# Design review of a minibinder against a DUF86 domain-containing protein

The starting design is an 85-residue helical minibinder that lays its second and third helices against a DUF86 domain-containing protein from Cyanophyceae.

Target sequence: MQNNDRDTASLWDMLRAIQHIQEFTSGLTETGYLDSLLIQRAVERELEILGEAARRVSTEFQQAHPEIDWRNTIGLRNVIAHRYDQVDQEIVWRIVVSVLPTLREQLESLIQER

Starting design: MRDEVKAQMRRKLRELEEAGGSEEQVREFRALKREFMGEADRTQERAEAGGSEDAEERAAETERILAAVMNMVFTAFLWRVRKAQ

The two are predicted to dock like this:
């Protein structure tokens, strides 16, 4: 009950953060993203939320699902904490387009299995 | 850091081949690796142009972040390869 319910809630929080990011960036090119401070700040906040939710997932669940890079997902705040120049936002954009769609699918599947 | 990243990517490439990755998927993996390594090179070049110990420390942190992001990207890529099998 306790860990299973908390894990499910945390997975939902992760999924919602990704859904928000995808909504915020829908239809944008990389150039459009790099030119929008408002969207950049919204995405950064949701990535922090994603990492915090991932941290709340139990160690047992994380170990059972090594297909997710838990350590680096939990560490997402470090990706955005010290870099506000063009290079840092290009890194953030890579996460948005190359990591989050797969992580979303994984989370949807894991939530359905519960 | 750079040598460890290269060793990690060689291991990931073997995993891709063992998972039955197609020639196209291997080509995509190598393109992603080249893109990330190029970004790491540009980060190091800017640190050297800065010429300070603080600039070198910031570059080292950026390279760790790039390695973390690359691992997340490849982990996602490998999962999709395995799912398609």
């Amino acid at each position: 009950m306790q860990n299973n319910d908390r894990d499910t809630a945390s997975l939902w929080d992760m999924l919602r953060a990704i859904q928000h990011i995808q909504e915020f960036t829908s239809g944008l090119t990389e150039t459009g993203y790099l030119d929008s401070l408002l969207i950049q700040r919204a995405v950064e906040r949701e990535l922090e939320i994603l990492g915090e939710a991932a941290r709340r997932v139990s160690t047992e669940f994380q170990q059972a699902h090594p297909e997710i890079d838990w350590r680096n997902t939990i560490g997402l705040r470090n990706v955005i904490a010290h870099r506000y120049d063009q290079v840092d936002q290009e890194i953030v954009w890579r996460i948005v387009v190359s990591v989050l769609p797969t992580l979303r699918e994984q989370l949807e599947s894991l939530i359905q299995e519960r | 850091m750079r040598d460890e990243v290269k060793a990690q990517m060689r291991r990931k490439l073997r995993e891709l081949e063992e998972a039955g990755g197609s020639e196209e998927q291997v080509r995509e993996f190598r393109a992603l690796k080249r893109e990330f390594m190029g970004e790491a090179d540009r980060t190091q070049e800017r640190a050297e142009a800065g010429g300070s110990e603080d600039a070198e420390e910031r570059a080292a942190e950026t390279e760790r972040i790039l390695a973390a992001v690359m691992n997340m990207v490849f982990t996602a890529f490998l999962w999709r390869v395995r799912k398609a099998q």

Binder helix 3 supplies most of the interface. Its Ile65, Leu66, Val69, Met72 and Val73 cover a hydrophobic patch formed by target Leu76, Val79, Ile91, Ile95 and Val99, while its Trp79, Arg80 and Lys83 reach the area around target Thr102 and Glu105. Helix 2 sits beside target Glu90 and Arg94. All structures and outcomes here are computed, and none is measured. Each variant is built on and compared with the template, meaning the best design up to that point.

Variant 1. Once F36Q/W79H is introduced, the predicted interaction weakens greatly. On helix 2, Phe36 rests against target Arg94, whereas glutamine finds no lasting partner. On helix 3, Trp79 spans target Glu67, Thr102, Glu105 and Gln106, and the smaller histidine reaches only Thr102 and Gln106. Lost aromatic surface is the likely cause, though the cost cannot be divided between the edits.

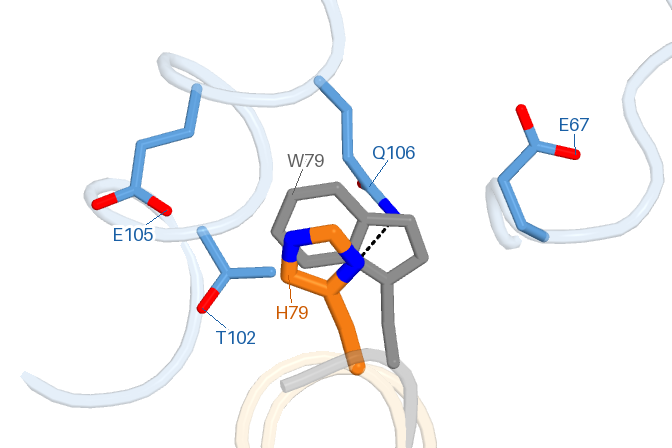
W79H beside target Glu67, Thr102, Glu105 and Gln106, with the old side chain gray, the new one orange and target residues blue. Only one of the repeated predictions is pictured each time, with dashes for its possible hydrogen bonds; the discussion ignores those that don't recur across predictions.

Variant 2. Consider E35Q: predicted affinity stays about level with the template's. Binder Glu35 forms a salt bridge from helix 2 to target Arg94, which the neutral glutamine only grazes. The bridge seems to add little, as is common for charge pairs exposed to water.

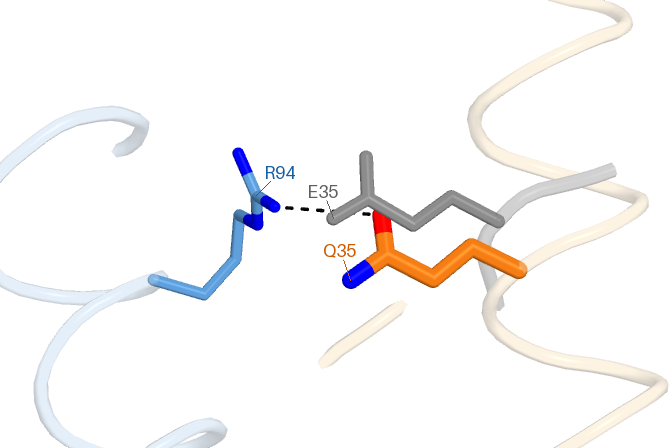
E35Q beside target Arg94.

Variant 3. V73Y/T75H is predicted to make the binder less potent at binding. On helix 3, Val73 lies against target Ser98 and Val99, and tyrosine keeps only Ser98. His75 retains the threonine's contact with target Asp69 and adds hydrogen bonds to the backbone of Pro66 and Glu67. A poor fit of the bulky tyrosine may outweigh those bonds, but neither edit is tested alone.

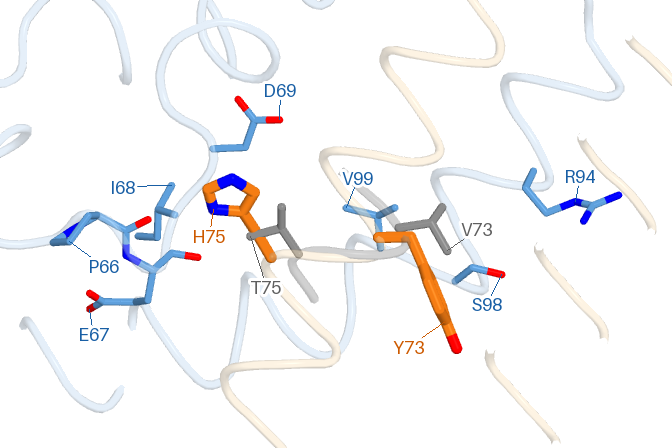
V73Y/T75H with target residues including Pro66, Glu67, Asp69, Ser98 and Val99.

Variant 4. With E39K in place, the modelled interaction strengthens. Glu39 on binder helix 2 holds a negative charge close to target Glu90. Lysine instead forms salt bridges with target Asp88 and Glu90 and leans on Ile91. Turning repulsion into attraction at this acidic spot probably explains the gain, and E39K enters the template.

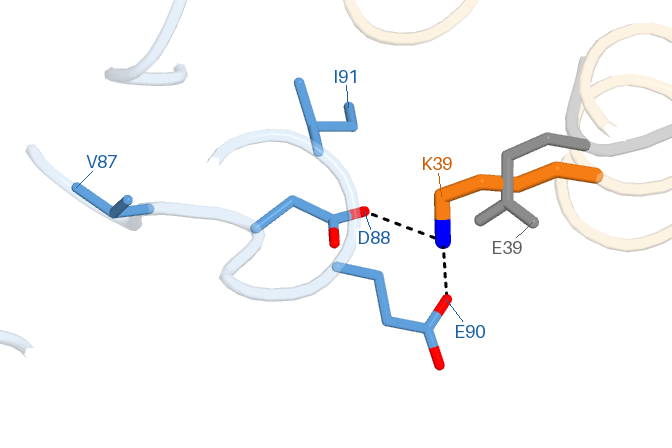
E39K with target Val87, Asp88, Glu90 and Ile91.

Variant 5. Take L32I: computed affinity rises above the template's. Both isomers touch target Arg94 from helix 2, and elsewhere binder Thr62 loses a hydrogen bond to target His82. These contacts do not explain the improvement, although isoleucine's branching may fit the local space better. L32I is carried forward alongside E39K.

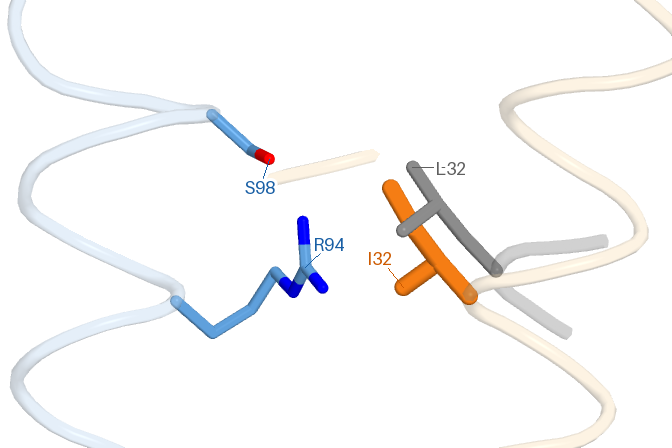
L32I beside target Arg94 and Ser98.

Variant 6. D54E is expected to leave the binder about as potent as the template. Asp54 on helix 3 only brushes target Arg83, and the longer glutamate holds no steady contact. Binder Glu61 shifts its packing from target His82 to Tyr84, and binder Ile65 also leaves His82. An exchange of acids at this fringe appears to matter little.

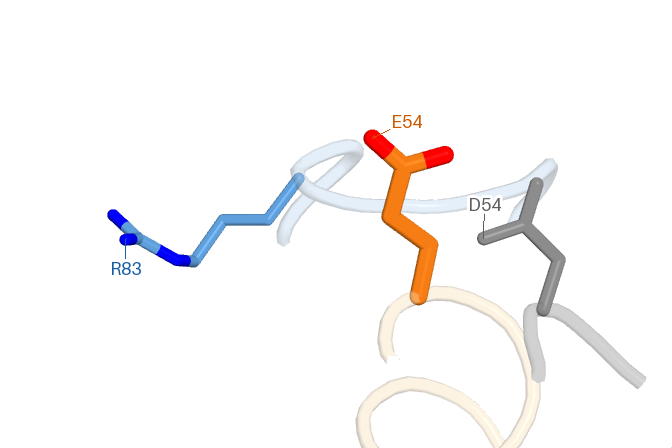
D54E near target Arg83.

Variant 7. Once V26L is made, the predicted interaction persists essentially unaltered. Neither valine nor leucine at this helix 2 position engages the target, so the extra carbon has no evident way to contribute. The template keeps Val26.

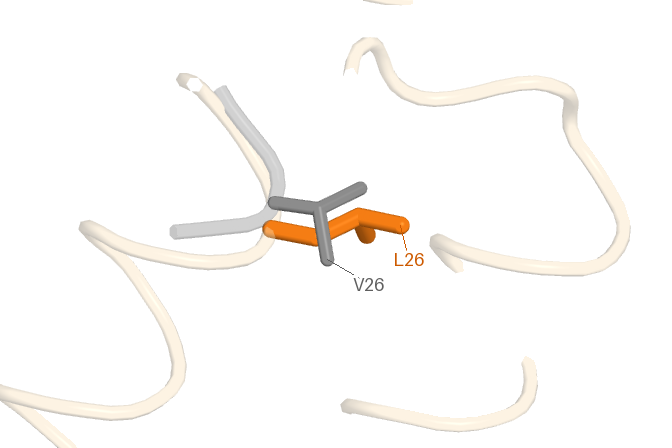
V26L, with no target residue close enough to be drawn.

Variant 8. Consider I32Y: predicted affinity falls far below the template's. Tyrosine still lies against target Arg94, as isoleucine does, but binder Phe36, one helical turn away, loses its own contact with that arginine. The large ring plausibly crowds its neighbour in a way that leucine and isoleucine do not. The same Phe36 contact disappears in variant 1.

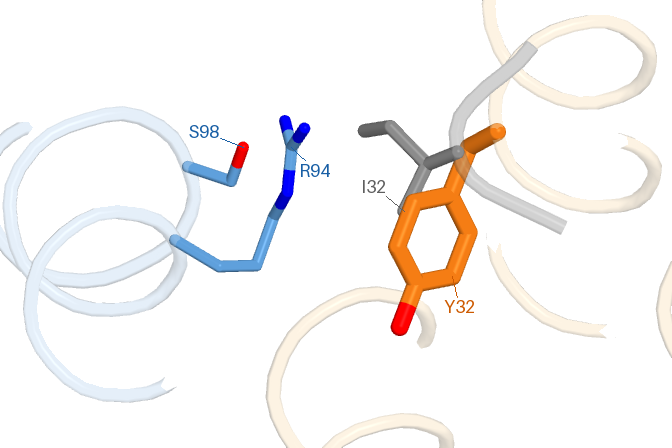
I32Y beside target Arg94 and Ser98.

Variant 9. K39I renders the binder less potent at binding in the prediction. Lys39 bridges to target Asp88 and Glu90 and rests on Ile91, while the shorter, uncharged isoleucine scarcely reaches any of them. A new salt bridge from binder Arg42 to target Glu90 does not make up the difference. This suggests that lysine offers more than relief from glutamate's repulsion, and it stays.

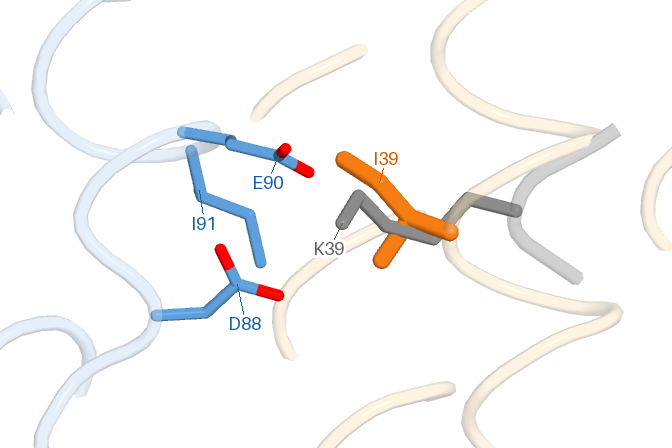
K39I with target Asp88, Glu90 and Ile91.

Variant 10. After R58D, the modelled interaction is about as strong as before. Arg58 on helix 3 lies against target His82, which aspartate hardly meets, and the backbone of binder Ala68 gains a hydrogen bond to target Asn72. Tolerance of a charge reversal implies that position 58 bears little load.

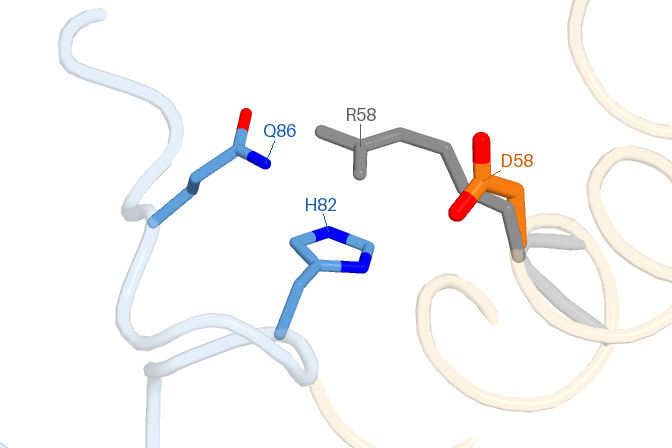
R58D near target His82 and Gln86.

Variant 11. Take E61Y/L66Y, both on helix 3: computed affinity is neither clearly raised nor lowered. In the template, Glu61 hydrogen-bonds to target His82 and the Arg83 backbone and forms a salt bridge with Arg83. Tyr61 instead bonds to the backbone of target Asn78 and lies against Arg83 and Tyr84. Tyr66 keeps the leucine's contact with target Ile91 and adds a hydrogen bond to Asp88. Gains and losses may cancel, and neither edit is kept.

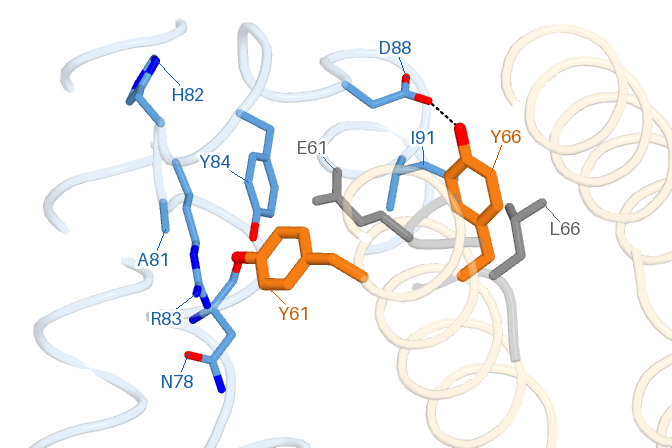
E61Y/L66Y with target residues including Asn78, His82, Arg83, Tyr84, Asp88 and Ile91.

Variant 12. E57Y/E61R is predicted to leave binding potency much the same. Both helix 3 glutamates give up salt bridges to target Arg83, and position 61 also lets go of target His82. Tyr57 finds no stable partner, while Arg61 hydrogen-bonds to the backbone of target Asn78. The charge pairs with Arg83 therefore look dispensable.

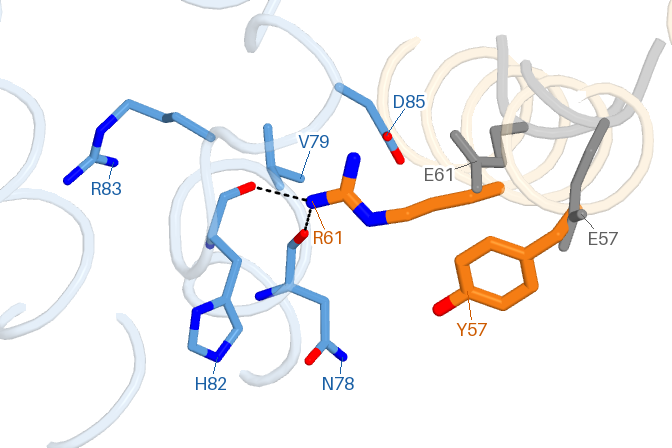
E57Y/E61R with target Asn78, Val79, His82, Arg83 and Asp85.

Variant 13. Once R58S is introduced, the computed interaction holds roughly steady. Serine touches target Tyr84 where arginine touches His82. Binder Glu57 also meets Tyr84, and binder Glu61 stops packing against His82. As with aspartate at position 58, this end of helix 3 seems able to rearrange at little cost.

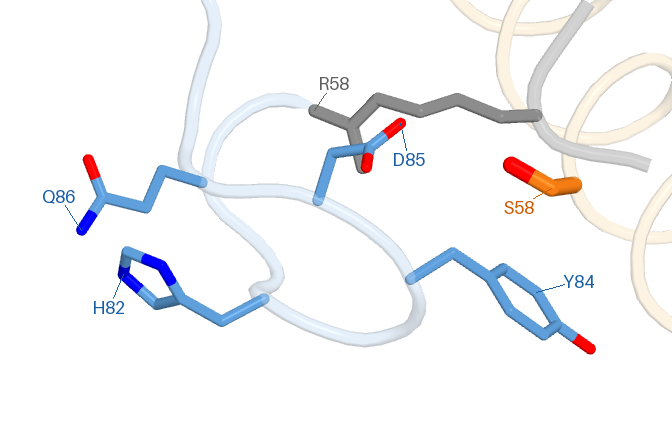
R58S with target His82, Tyr84, Asp85 and Gln86.

Variant 14. Consider R80Q: predicted affinity remains near the template's. Late in helix 3, Arg80 hydrogen-bonds to target Thr102 and forms a salt bridge with Glu105. Glutamine hydrogen-bonds to both, so a neutral polar side chain may suffice here. The template retains arginine.

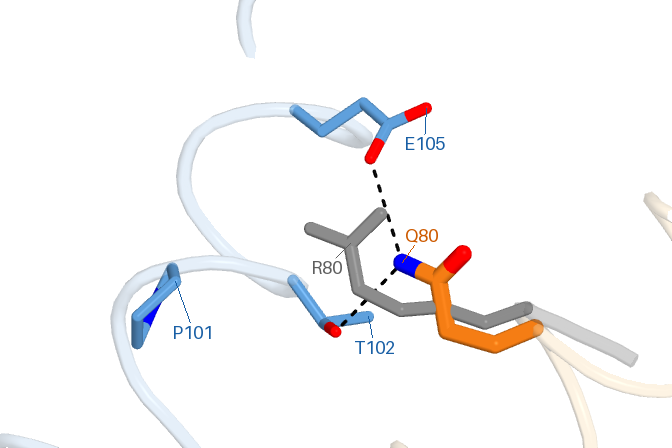
R80Q with target Pro101, Thr102 and Glu105.

Variant 15. E63Y/M70F is expected to make the binder more potent at binding. Neither helix 3 position has a steady target contact before or after. Nearby, however, binder Ala68, Val69 and Met72 gain contacts with target Asn72, Val79 and Thr73 respectively, while binder Glu61 loses its packing against His82. The aromatic residues may settle the helix by packing within the binder, but that is an inference, and neither can be credited alone. Both enter the template.

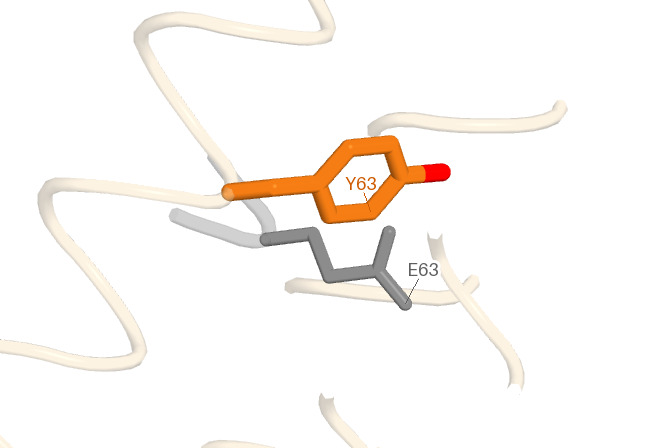
E63Y, with no target residue close enough to be drawn.

Variant 16. With G50D/A68S in place, the modelled interaction is largely unchanged. Position 50 on helix 2 makes no lasting target contact as glycine or aspartate. On helix 3, serine replaces the packing of Ala68 against target Asn72 with a hydrogen bond, and binder Met72 slips off target Thr73. The new bond may only repay the cost of removing water from the hydroxyl.

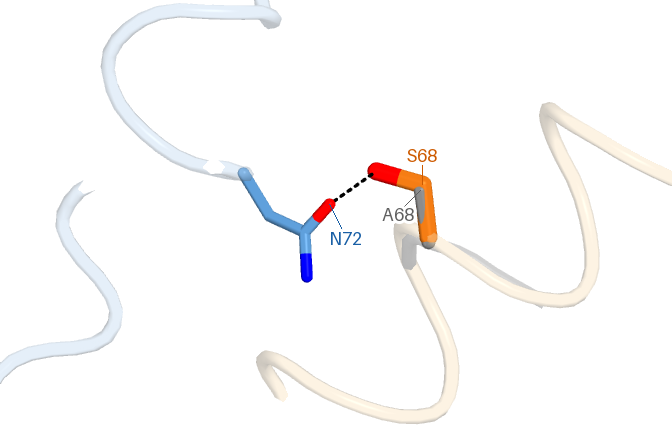
A68S beside target Asn72.

Variant 17. Take E61D: computed affinity scarcely moves. In the current template, binder Glu61 rests on target Tyr84, whereas the shorter aspartate forms a salt bridge with Arg83. Position 61 again changes partners without a clear effect, consistent with a minor role.

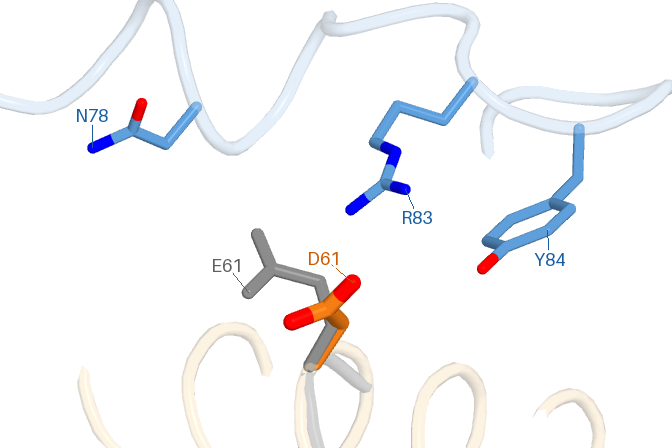
E61D with target Asn78, Arg83 and Tyr84.

Variant 18. I65K leaves predicted binding potency about equal to the template's. Lysine preserves this helix 3 position's contact with target Val79, hydrogen-bonds to the backbone of Val79 and His82, and bridges to Asp88. Binder Arg42 and Arg46 gain salt bridges with target Glu90 and Asp85. However, binder Lys39 loses its bridge to Asp88, and both it and Phe36 come away from target Ile91. The lysines may compete for one acid, and the edit is not kept.

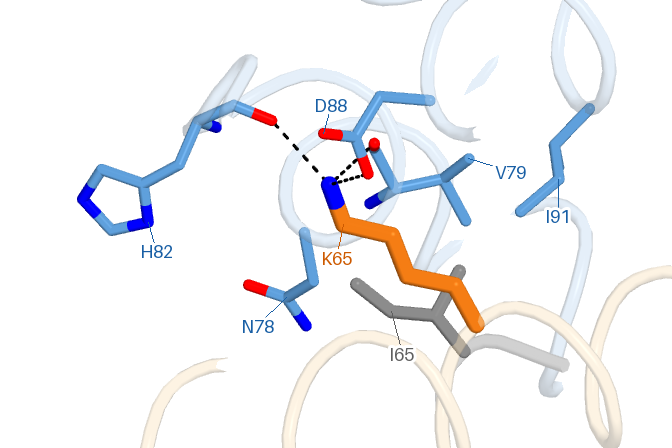
I65K with target Asn78, Val79, His82, Asp88 and Ile91.

The best design in the series is variant 15, which carries L32I/E39K/E63Y/M70F. Its predicted binding is far better than the starting design's, and its interface is modelled with confidence.

Final design: MRDEVKAQMRRKLRELEEAGGSEEQVREFRAIKREFMGKADRTQERAEAGGSEDAEERAAETYRILAAVFNMVFTAFLWRVRKAQ

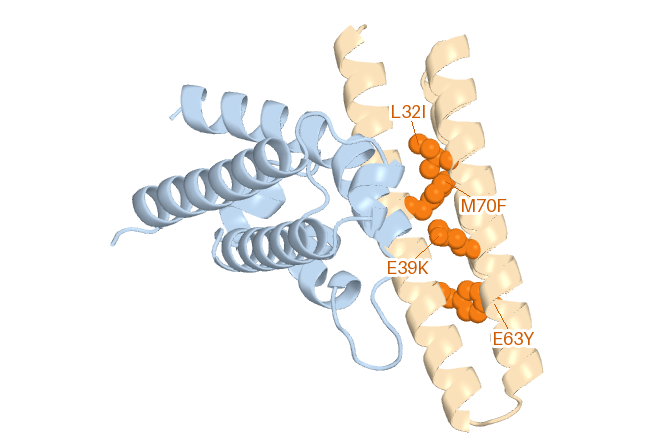
The whole final complex, with the target pale blue, the binder pale orange and side chains that differ from the start as orange spheres.

The predictions favor a binder that covers the target's hydrophobic patch with helix 3 and matches the neighbouring acids with helix 2. At binder position 39 they prefer lysine, which reaches target Asp88 and Glu90, to an acid or a shorter hydrophobic residue. Beside target Arg94, position 32 does best with isoleucine, less well with leucine and far worse with tyrosine. Paired edits support keeping the aromatic Phe36 and Trp79 and the compact Val73 and Thr75, and including Tyr63 with Phe70, although that pair stays clear of the target. Binder Val69 and Met72 sit centrally on the patch, but no variant tests them.

The predictions are tolerant at binder positions 54, 57, 58 and 61, near target His82 to Tyr84, and they accept glutamine at 35 or 80. Extra hydrogen bonds or salt bridges bring no clear predicted gain when they displace existing contacts. The changes to avoid are a negative charge at 39, a bulky ring at 32, shrinking the aromatics at 36 and 79 together, and enlarging 73 and 75 together.